# An antibody Fv against ribosome-binding factor A

The target was ribosome-binding factor A from Bacillota.

Target sequence: MSNNKIQRINSELEKQISYVINYGLKDPRTQGGMISVLRVNAATDLKTAKVYLSFLNVEDPKETLKAIRSAAGFIKNELKHRMDIRNIPDLTFVLDDSIEYGMKITDIINKLNITDDKNED

Starting Fv, numbered sequentially along each chain: VH: QVQLVQSGAEVKKPGASVKVSCKASGYTFTRYVIHWVRQAPGQGLEWMGRIFLSSGTTKYAPRLQDRVTMTRDTSTSTVYMELSSLRSEDTAVYYCARIDFLESNDYWGQGTTVTVSS VL: DVVMTQSPLSLPVTLGQPASISCKSSQSPSNGYGTAKLHWFQQRPGQSPRRLIYKVSNRDSGVPDRFSGSGSGTDFTLKISRVEAEDVGVYYCMQEGQEPSTFGQGTRLEIK

Every structure and every verdict on binding here came from computation, and none was measured in an experiment.

## Heavy-chain loops at target Y19, Y23 and R82

Round 1 tried heavy D100I, which the model found far less likely to bind than the starting design. The aspartate, in CDR-H3, had rested against target Y19. With a branched, nonpolar isoleucine in its place, the Fv could not be placed reliably on the target, suggesting that this spot needed a small or polar group.

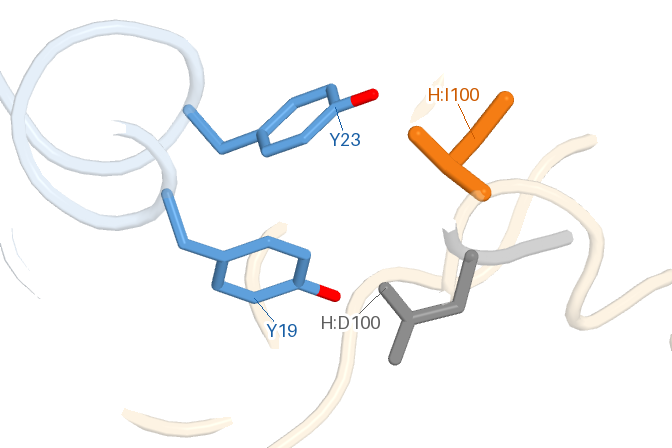
Heavy D100I laid onto the earlier pose, with the old side chain gray, the new one orange and target Y19 and Y23 blue. These views use one predicted model apiece and draw its polar contacts as dashes; a bond that most other predictions lack is treated as absent in the text.

In round 2, heavy R31N made predicted binding far less likely. This CDR-H1 arginine had hydrogen-bonded to target R82 through its own backbone. Asparagine could in principle do the same, so that contact did not explain the result, and the variant gave no dependable pose to inspect. The starting design remained the running best.

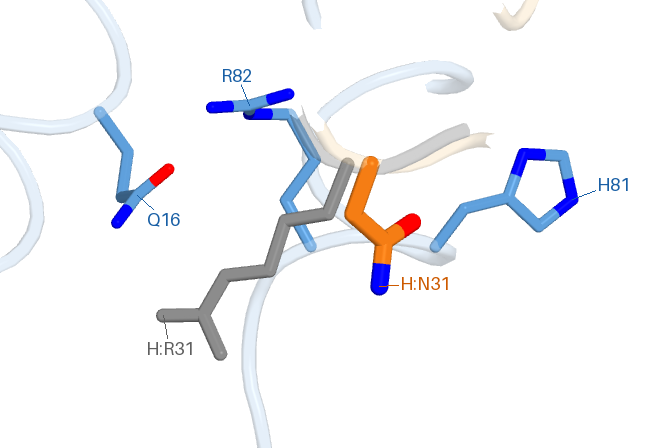
Heavy R31N overlaid on the earlier pose, near target Q16, H81 and R82.

Round 3 introduced heavy F101P in CDR-H3, and the design was more likely to bind, by the model. Phenylalanine had packed against target Y23, which proline only grazed. However, two hydrogen bonds appeared elsewhere, from heavy D100 to target Y19 and from heavy R31 to the backbone of target R82. Proline restricts the backbone and may have held the loop in a shape that suited its neighbours. This design became the running best.

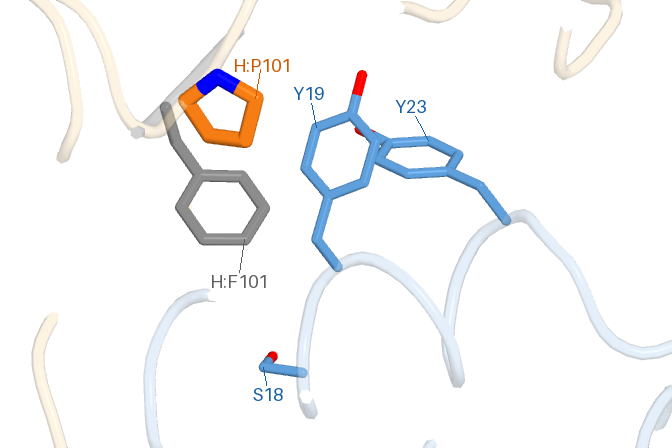
Heavy F101P beside target S18, Y19 and Y23.

## CDR-L1 and heavy position 52

Light P29L, in round 4, raised the modelled likelihood of binding. The CDR-L1 proline had brushed target M34, and leucine made similarly faint contact with target M34 and L56. Elsewhere, light Q98 gained a hydrogen bond to target N57 and heavy S54 one to target R82, while heavy V33 stopped packing against target Y19. The benefit may have come from a shift in how the Fv sat, since leucine itself touched so little. The substitution joined heavy F101P in the running best.

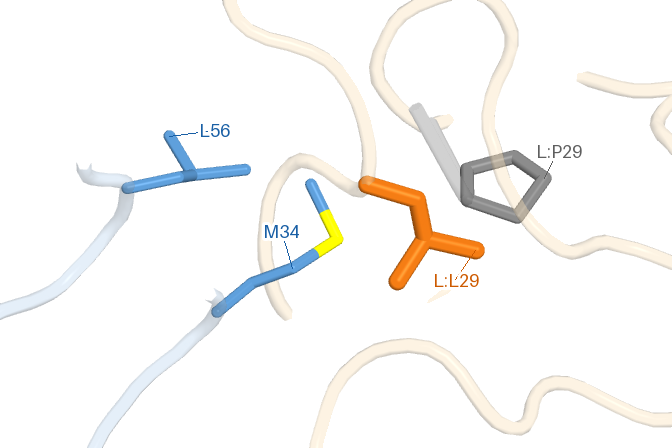
Light P29L beside target M34 and L56.

Round 5 tested heavy F52M in CDR-H2, and the model judged it less likely to bind than the running best. Phenylalanine had lain against target Y19, V20, Y23, G24 and R82. Methionine kept target V20, Y23 and R82 but lost the others, probably because a flexible chain covered this patch less well than a broad, flat ring.

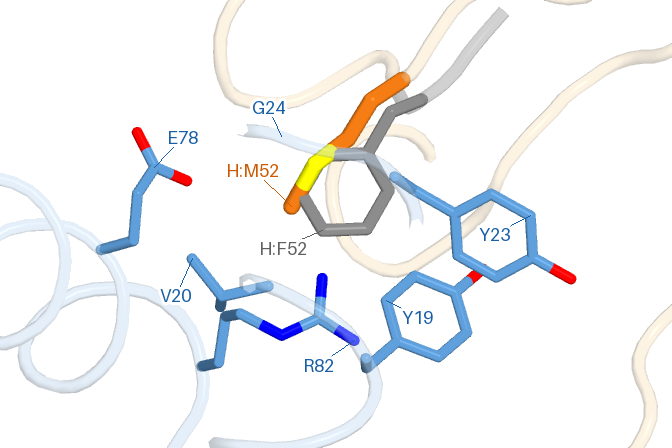
Heavy F52M among target Y19, V20, Y23, G24, E78 and R82.

With light K37F in round 6, binding became less likely in the prediction. The CDR-L1 lysine had scarcely reached target N22, whereas phenylalanine packed against it. Yet heavy T57 lost its hydrogen bond and packing with target G24, and light Q98 lost its bond to target N57. A bulky ring against the polar asparagine may have nudged the Fv away from more useful contacts.

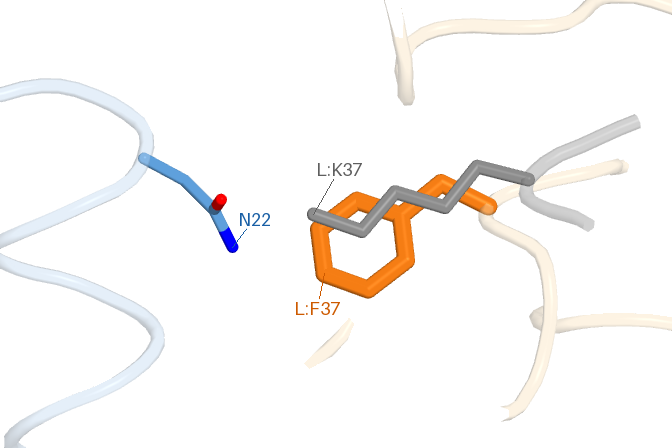
Light K37F next to target N22.

Round 7, light S30G, left the design about as likely to bind, by the model. Serine and glycine both just skimmed target L56, although neighbouring light N31 lost a hydrogen bond to target S54. The serine side chain at this CDR-L1 position seemed to contribute little, and the running best stayed as it was.

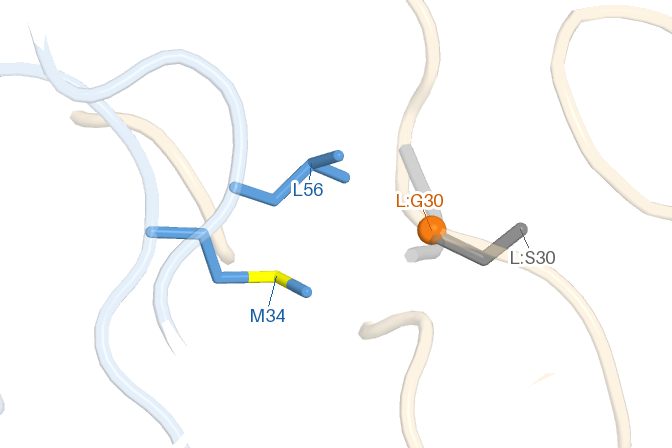
Light S30G near target M34 and L56, with the old binder laid onto the new pose.

Heavy F52Y followed in round 8, with essentially no change in the predicted likelihood of binding. Tyrosine kept the ring's packing against target Y19, Y23 and G24, gave up that against V20 and R82, and added packing against E78 and hydrogen bonds to E78 and R82. Heavy V33 gained contacts with target Y19, and light N31 bonded to target S36. In exchange, heavy S54 lost its bond to target R82, heavy D100 its packing against target Y19, and heavy E103 its salt bridge with target K15. Gains and losses apparently cancelled, and phenylalanine was retained.

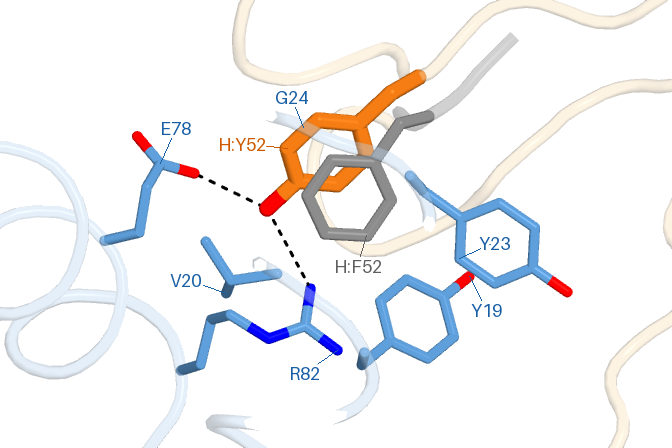
Heavy F52Y with target Y19, V20, Y23, G24, E78 and R82.

Round 9 tried heavy L52 in place of the same ring (F52L), and the variant was less likely to bind, according to the model. Of phenylalanine's partners, leucine reached only target Y23. Heavy V33 picked up packing against target Y19 as heavy D100 lost it, and both the salt bridge to target K15 and the light S28 backbone bond to target N57 disappeared. Together, the substitutions at this position suggested that it needed an aromatic ring, with hydrophobicity alone falling short.

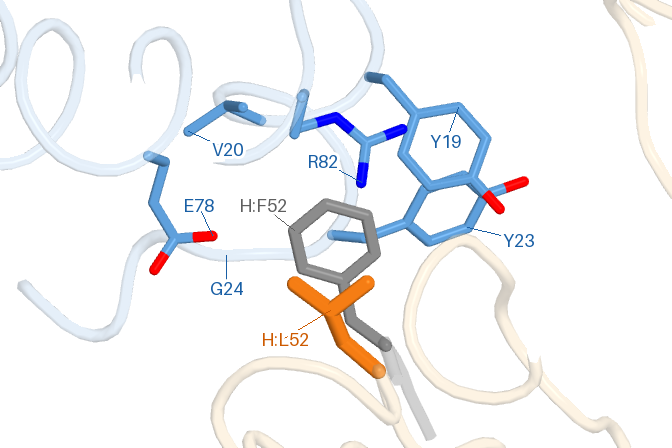
Heavy F52L amid target Y19, V20, Y23, G24, E78 and R82.

## Along CDR-H2 and CDR-H3

In round 10, the model rated heavy K59Q far less likely to bind than the running best. The CDR-H2 lysine had donated a hydrogen bond to target Q31, and the glutamine variant yielded no trustworthy pose. Glutamine can also form hydrogen bonds, but it is shorter and neutral, so lysine's reach or charge may have mattered.

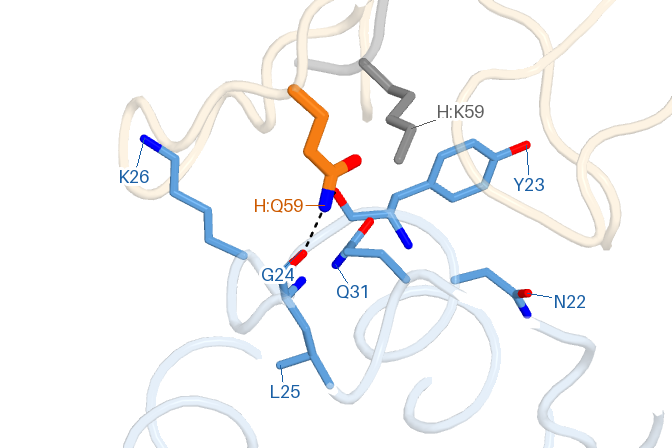
Heavy K59Q near target N22 through K26 and Q31.

Heavy K59H, in round 11, lowered the modelled likelihood of binding, though less sharply than glutamine had. Histidine preserved the bond to target Q31, and packing appeared between heavy F52 and target E78 and between heavy P101 and target Y23. Hydrogen bonds from heavy S54 to target R82 and from light N31 to target S54 were lost. Bonding to target Q31 thus seemed insufficient without the long, charged side chain, and lysine stayed.

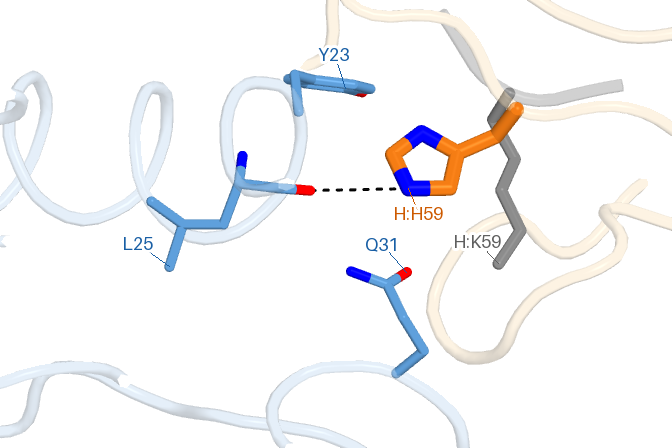
Heavy K59H near target Y23, L25 and Q31.

Round 12 brought heavy L102Y, which was neither clearly more nor less likely to bind, by the model. The CDR-H3 leucine had leaned on target K15 and Y19, and tyrosine held both while extending to S18 on the same target helix. The site appeared to have room for a ring without rewarding it, and the substitution was not carried forward.

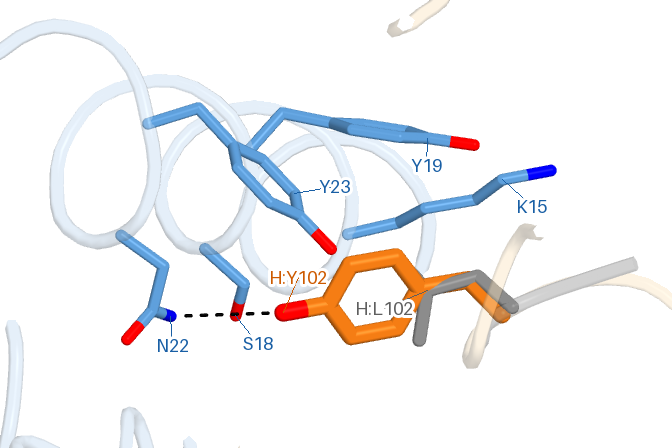
Heavy L102Y alongside target K15, S18, Y19, N22 and Y23.

Predicted binding became less likely with heavy S55Q in round 13. The CDR-H2 serine had made only glancing contact with target G24, F74 and E78. Glutamine packed against target F74 and E78 and hydrogen-bonded to the latter, but heavy T57 lost its bond and packing with target G24. As in round 6, a larger residue may have made new contacts at the expense of a more valuable one.

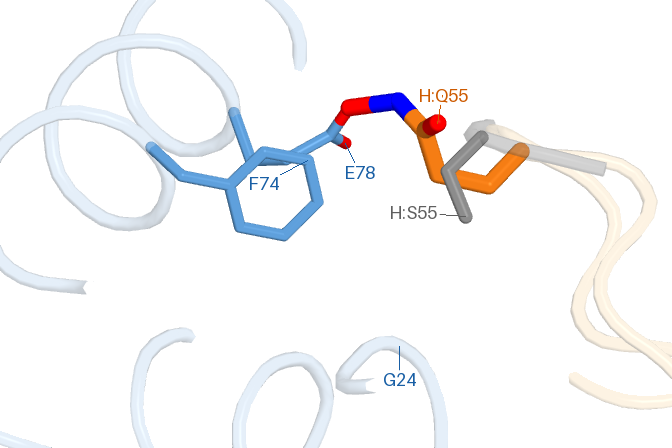
Heavy S55Q beside target G24, F74 and E78.

Round 14 tested heavy T57Y, and the design was far less likely to bind, by the model. Threonine had packed against G24 and K26 in a target loop and hydrogen-bonded to the G24 backbone; tyrosine kept only the K26 packing. Heavy R31 and V33 gained contacts, but heavy F52 left target V20, and the bonds from heavy S54 to target R82 and heavy D100 to target Y19 vanished. Threonine holds its hydroxyl close to the main chain, and tyrosine was probably too long to do the same job.

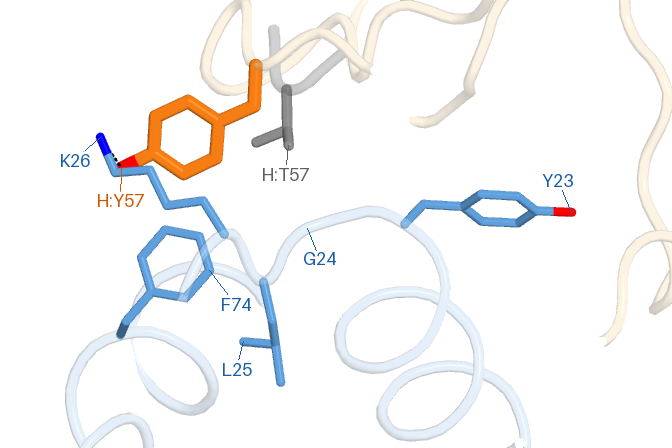
Heavy T57Y with target Y23, G24, L25, K26 and F74.

## CDR-L1 at target L38, S54 and I99

In round 15, light Y33I left the modelled likelihood of binding roughly unchanged. Tyrosine had packed against target L38, S54 and I99 and hydrogen-bonded to the I99 backbone, while isoleucine retained only the I99 packing. The contacts did not explain why this loss cost so little. The running best kept its tyrosine.

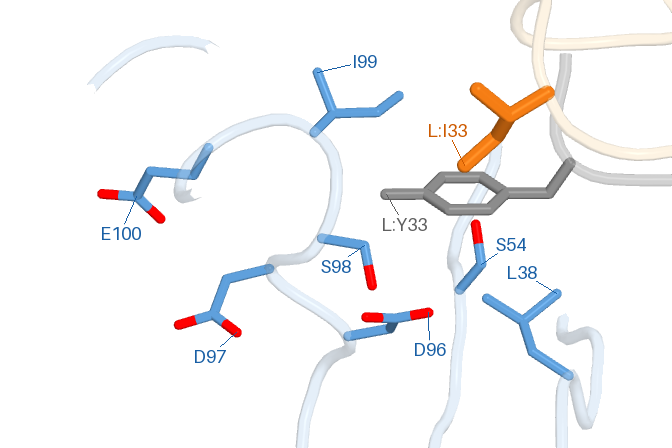
Light Y33I near target L38, S54 and D96 through E100.

## The whole interface

The best design in the series carried heavy F101P and light P29L, and by the model it was far more likely to bind than the start.

Final Fv: VH: QVQLVQSGAEVKKPGASVKVSCKASGYTFTRYVIHWVRQAPGQGLEWMGRIFLSSGTTKYAPRLQDRVTMTRDTSTSTVYMELSSLRSEDTAVYYCARIDPLESNDYWGQGTTVTVSS VL: DVVMTQSPLSLPVTLGQPASISCKSSQSLSNGYGTAKLHWFQQRPGQSPRRLIYKVSNRDSGVPDRFSGSGSGTDFTLKISRVEAEDVGVYYCMQEGQEPSTFGQGTRLEIK

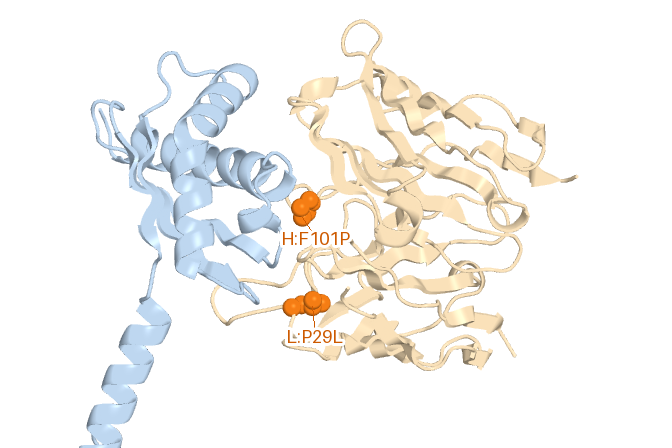
The final complex, with the target pale blue, the binder pale orange and the side chains from heavy F101P and light P29L as orange spheres.

The predictions favored a binder whose heavy chain gripped the target helix bearing Y19 and Y23 and the loop after it. That meant an aromatic ring at heavy 52, a short hydroxyl side chain at heavy 57 for the target G24 backbone, and lysine at heavy 59 facing target Q31. Heavy D100 at target Y19 and heavy R31 at target R82 also looked important, though each was tested with only one replacement. Heavy R50 and light E96 hydrogen-bonded to target Y23 but were never varied.

The model preferred proline at heavy 101 and leucine at light 29, perhaps for their effect on loop shape, and tolerated the alternatives tried at heavy 102, light 30 and light 33. It disfavored non-aromatic residues at heavy 52 and added bulk at heavy 55, heavy 57 or light 37, where each larger side chain came with the loss of the hydrogen bond to target G24.